A binder to human Protein yippee-like 1 faces a mixed surface at this site: loops that expose greasy side chains and bare backbone, next to charged and polar groups. It has to cover the former while finding partners for any polar atoms it takes out of water.

The target sequence is MVKMTKSKTFQAYLPNCHRTYSCIHCRAHLANHDELISKSFQGSQGRAYLFNSVVNVGCGPAEERVLLTGLHAVADIYCENCKTTLGWKYEHAFESSQKYKEGKFIIELAHMIKDNGWE

The starting design, a helical minibinder of 88 residues, is PSHEEYMKRLKELLSSLDPKNVTEEDVEKTLALMREIMVFFNEKLATASKKERRELLREAKESSKELKKIYNVFKESNPEYYLILINQ

The two are predicted to dock like this:
């Protein structure tokens, strides 16, 4: 692999972008670190991250489920490339304190890796 | 334990909170009760008929409304603990 550090002047000018999270199974890009809202969530299998937006992700149908923080309408999300389950998308929160989650995506850490742009 | 018993436990927890001084123990008790309630509903929903599902979801909404009252105590008393509770 050719290192991207061959020109320090060029690298110092370019912003550090595209720190990415990828599917652990197939390495498809899932999210940029810049879209991360919170690392402080819990998924069904451990820690989970809340993202403002994701890519290469498909959604199942929205269904009402009782989560730790109460009743929500959520859709399971999966990697579009390999179809592994990743987490869920919050479609609707019935309790006002939870409304900030609407339209946002949970990806469980067990399903992703830091792939690009990390030191 | 029944839905009515969990509602009673939510109300008892709410009344036990000191709105001027919530503690880490209060956070732990709240999270533990939230987890019990989540498990209770999800186990029942797994085998629920269409009619049973409607009733269970109504009950879950009742629990969520009572839980909101508890969140509001934390929100006013200790915003860091409040964020721990709602970021689940």
């Amino acid at each position: 692999m050719v290192k991207m550090t061959k020109s320090k002047t060029f690298q110092a000018y370019l912003p550090n972008c595209h720190r990415t999270y990828s599917c652990i199974h197939c390495r498809a890009h899932l999210a940029n670190h810049d879209e991360l809202i919170s690392k402080s969530f819990q998924g069904s299998q451990g820690r989970a991250y809340l993202f403002n937006s994701v890519v290469n992700v498909g959604c199942g149908p929205a269904e009402e489920r009782v989560l730790l923080t109460g009743l929500h309408a959520v859709a399971d999300i999966y990697c579009e490339n390999c179809k592994t389950t990743l987490g869920w998308k919050y479609e609707h929160a019935f309790e006002s304190s939870q409304k900030y989650k609407e339209g946002k995506f949970i990806i469980e850490l067990a399903h992703m890796i830091k792939d690009n742009g990390w030191e | 334990p029944s839905h009515e018993e969990y509602m009673k436990r939510l109300k008892e927890l709410l009344s036990s909170l000191d709105p001027k001084n919530v503690t880490e123990e209060d956070v732990e008790k709240t999270l533990a009760l939230m987890r019990e309630i989540m498990v209770f509903f999800n186990e029942k929903l797994a085998t629920a008929s269409k009619k049973e599902r409607r009733e269970l979801l109504r009950e879950a909404k009742e629990s969520s409304k009572e839980l909101k009252k508890i969140y509001n105590v934390f929100k006013e008393s200790n915003p860091e603990y409040y964020l721990i509770l709602i970021n689940q």

All structures and outcomes here are predictions, and none has been checked by experiment.

At the start, binder helices 2 and 3 lie along the target stretch from Glu64 to Leu71. Helix 3 also reaches target Phe94 to Ser96, and the binder's C-terminus meets target Tyr100 and Lys101.

The first step, K68E, is expected to give a much stronger binder and becomes the current lead. On helix 3, the lysine forms a salt bridge with target Glu95 and a hydrogen bond to Ser96. Glutamate keeps the Ser96 bond and adds bonds to the side chain and backbone of target Ser97. These apparently outweigh the cost of placing a like charge near Glu95.

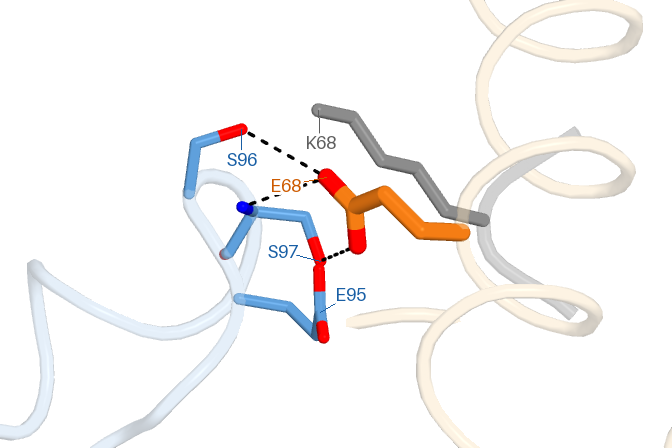
K68E beside target Glu95, Ser96 and Ser97, with the old side chain gray, the new one orange and target residues blue. The close-ups each come from a single predicted structure, whose polar contacts are dashed; only those that persist from model to model count as bonds in the text.

With M34W, the design is expected to be a much weaker binder. Met34, on helix 2, rests against target Leu68. The indole spreads to target Val66 and Gly70 and bonds to the loop backbone, but the binder's C-terminal region loses bonds to target Ser40 and Lys101. Making room for the ring may disturb the fit elsewhere.

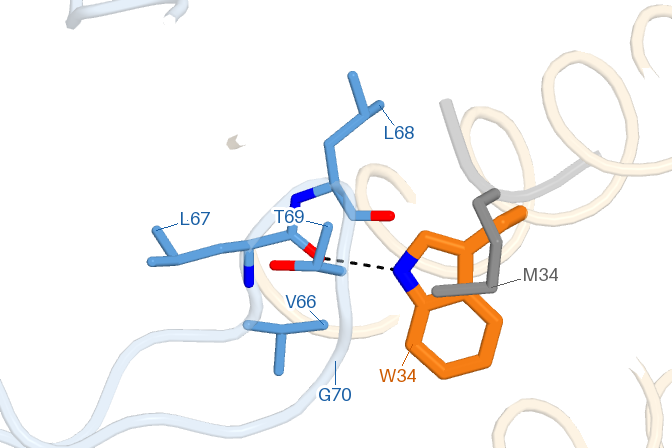
M34W against the target stretch from Val66 to Gly70.

N42F/E68L is also expected to bind much more weakly. Binder Asn42 bonds to the backbone of target Val66, and binder Glu68 to the target serines; neither new side chain can do that. The variant cannot be placed reliably on the target, so its contacts are unknown, and the loss cannot be assigned to either change.

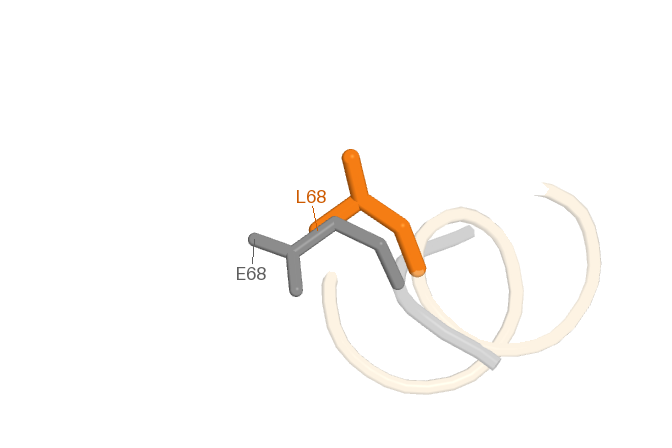
E68L, with the old binder laid onto the new pose and no target residue near enough to draw.

E68W/N87H gives what is expected to be a weaker binder. Tryptophan lies against target Glu95, Ser97 and Gln98 and bonds to the Thr69 backbone, but gives up the serine bonds. Histidine touches target Ser40 without the bonds that binder Asn87 makes to Ser40 and Tyr100. Either loss could be responsible.

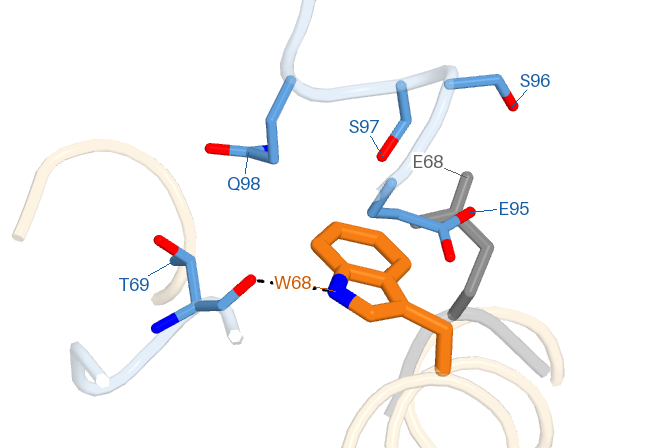
E68W among target Thr69 and Glu95 to Gln98.

The next step, L57N, is expected to weaken binding. Leu57, on binder helix 3, leans on target Glu64, whereas asparagine hydrogen-bonds to it and touches target Leu71. Meanwhile binder Ser64 loses its bond to the Leu71 backbone. The new polar contact may not repay the cost of desolvating an amide.

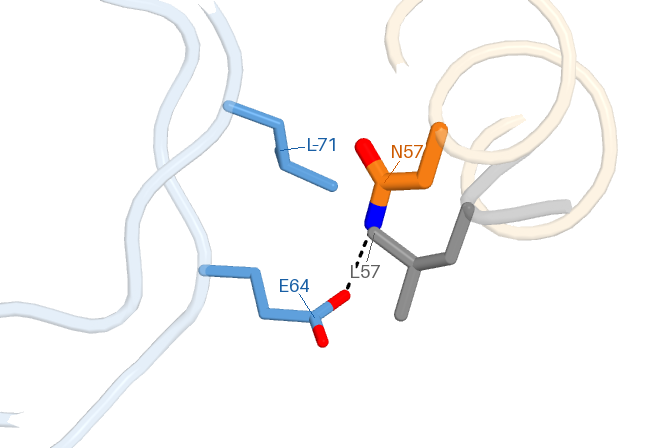
L57N next to target Glu64 and Leu71.

K61R/Y71F is expected to make a slightly stronger binder, and both changes join the current lead. Arginine lies against target Leu71 and Phe94 just as lysine does, and binder residue 71 only grazes the target with either ring. Binder Glu68 loses its bond to target Ser96. The contacts do not explain the small gain or show which change supplies it.

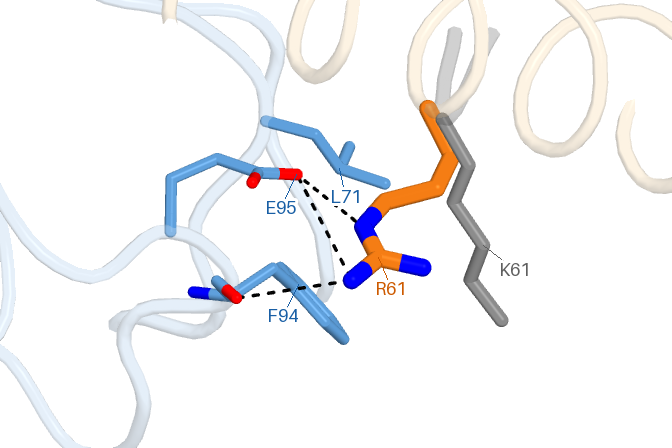
K61R with target Leu71, Phe94 and Glu95.

A weaker binder is expected from M34G. In the current lead, Met34 covers target Leu68 and Thr69, while glycine hardly reaches Leu68. The binder's backbone bonds to target Lys101 also disappear. Lost nonpolar contact is the likely cause, and glycine may loosen the helix too.

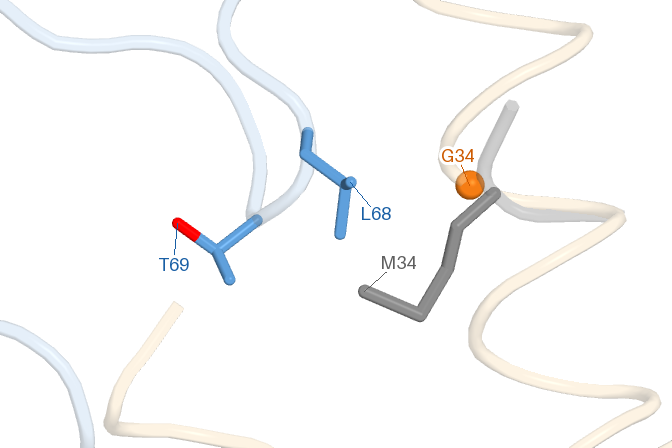
M34G opposite target Leu68 and Thr69.

For M34T/S64H, the expectation is a much weaker binder. Threonine holds target Leu68 but loses Thr69. Histidine keeps the serine's bond to the backbone of target Leu71 and presses against Gly70, Leu71 and Glu95, while binder Leu57, Leu67 and Tyr82 lose contacts. That suggests crowding, though this step alone cannot separate the changes.

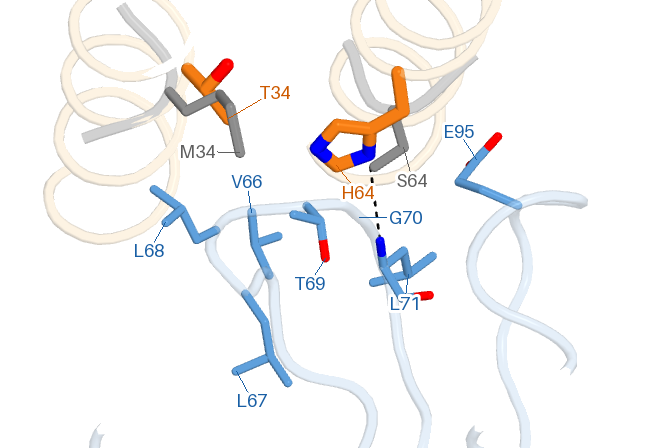
S64H and M34T with target Val66 to Leu71 and Glu95.

S64K/I86F is likewise expected to be a much weaker binder. Lysine abandons the backbone of target Leu71 for Leu68, and phenylalanine loses the backbone bonds that binder Ile86 makes to target Tyr100 and Lys101. The whole binder shifts, bringing its Arg35 to target Ser44 and Gln45. Either larger side chain might force that move.

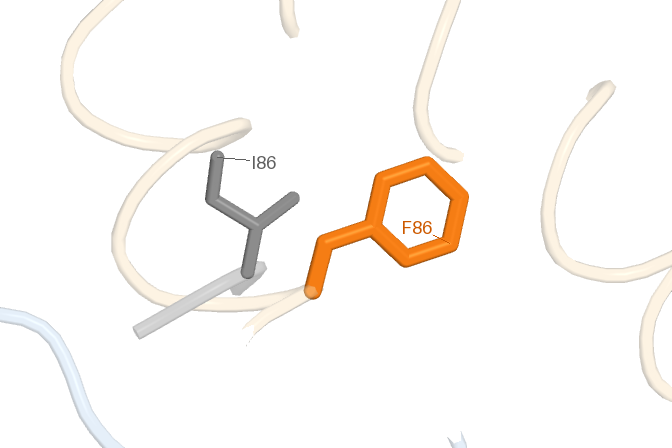
I86F, with the old binder overlaid on the new pose and no target residue within drawing range.

V39N/E68Q is expected to bind about as strongly as the current lead, which stays in place. Binder position 39 has no lasting target contact in either form. Glutamine keeps the glutamate's bonds to target Ser97 and adds a bond to Ser96, which suggests that hydrogen bonding matters more here than negative charge.

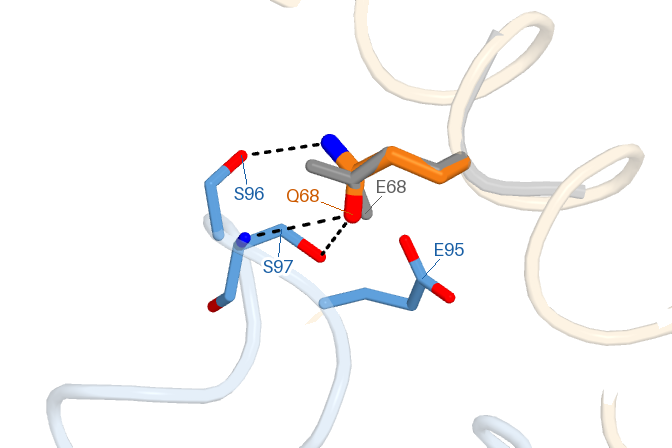
E68Q alongside target Glu95, Ser96 and Ser97.

Q88I, at the binder's C-terminus, is expected to give a much weaker binder. Gln88 nestles against target Leu68 and Thr69, with its backbone bonded to Lys101. Isoleucine instead meets target Gln42 in a shifted pose, and helix 2 loses contacts with target Val66, Leu68 and Thr69. The glutamine seems to help hold the binder in register.

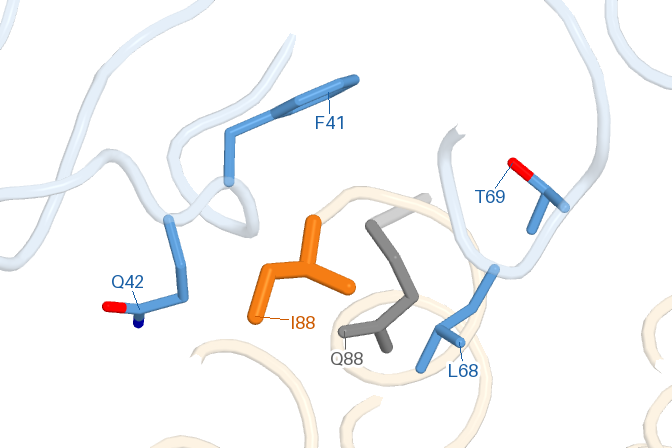
Q88I with target Phe41, Gln42, Leu68 and Thr69.

On its own, M34T is expected to bind more weakly. The short, branched side chain reaches target Leu68 but not Thr69, so methionine's length probably matters. The penalty is smaller than for M34T/S64H, implying that the histidine does harm of its own in that pair.

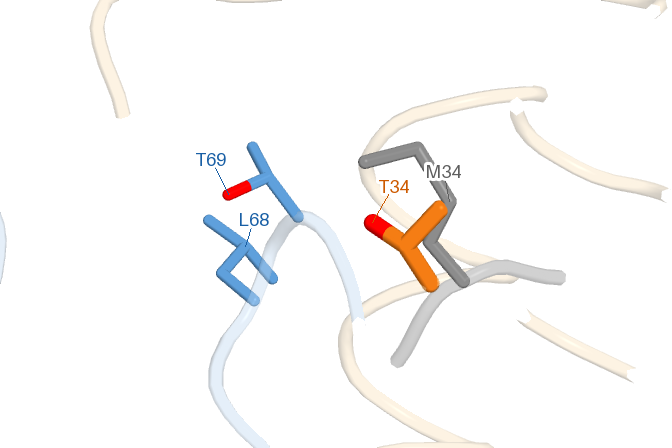
M34T facing target Leu68 and Thr69.

N42Q is expected to yield a slightly stronger binder and is carried forward. Both amides bond from helix 2 to the backbone of target Val66. The extra methylene may ease the geometry, but the contacts show no difference that explains the gain.

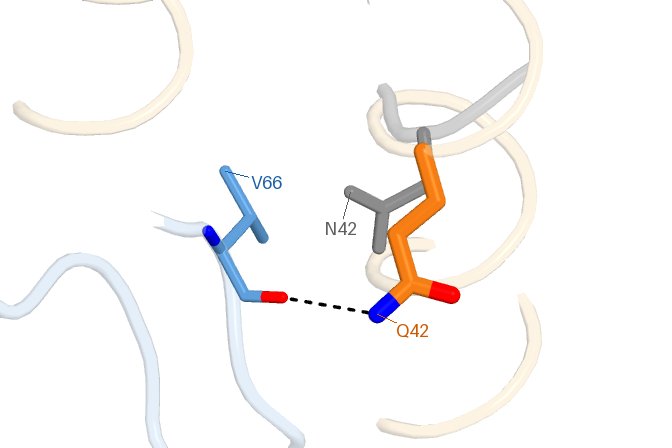
N42Q beside target Val66.

With L67I/I86T, predicted binding is essentially unchanged, and the changes are not kept. Binder residue 67 loses its contact with target Thr69. Threonine retains the backbone bond to target Tyr100, but neither the packing against that ring nor the bond to Lys101. Those lost contacts appear dispensable in this setting.

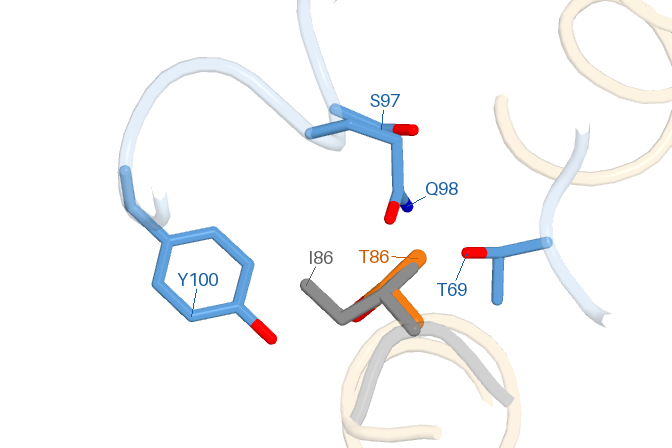
I86T near target Thr69, Ser97, Gln98 and Tyr100.

The best design of the series carries N42Q/K61R/K68E/Y71F. Its interface is modelled with confidence, and it is expected to be a much stronger binder than the start, with K68E the largest contributor.

Its sequence is PSHEEYMKRLKELLSSLDPKNVTEEDVEKTLALMREIMVFFQEKLATASKKERRELLREARESSKELEKIFNVFKESNPEYYLILINQ

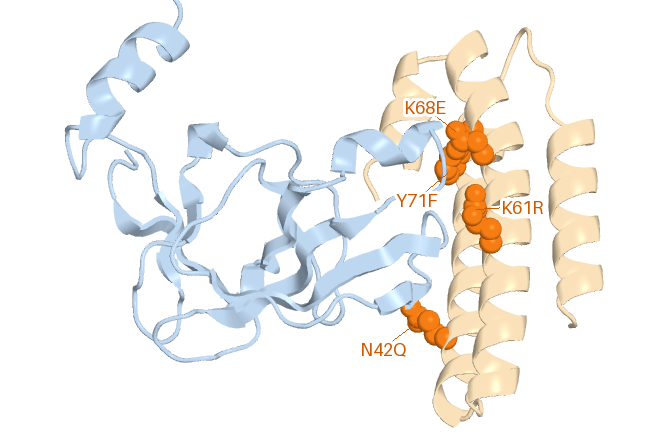
The whole final complex, with the target pale blue, the binder pale orange and side chains that differ from the start as orange spheres.

The predictions favor a binder that covers target Val66 to Thr69 with nonpolar side chains, here Met34, Met38 and Phe41. At binder position 34, flexible methionine does better than glycine, threonine or tryptophan. On helix 3, leucine is preferred to asparagine at 57, and a long side chain at 61 lies over target Leu71 and Phe94.

Around that patch, they favor polar groups that reach target backbone: an amide at binder position 42 for Val66, a small serine at 64 for Leu71, and glutamate or glutamine at 68 for Ser97. The binder's tail is best left with Gln88, and probably Asn87, while positions 39, 67 and 86 seem to tolerate modest changes. The models argue against lysine at 68 and isoleucine at 88 and, on the less direct evidence of paired changes, against bulk at 64 or 86 and hydrophobic residues at 42 or 68.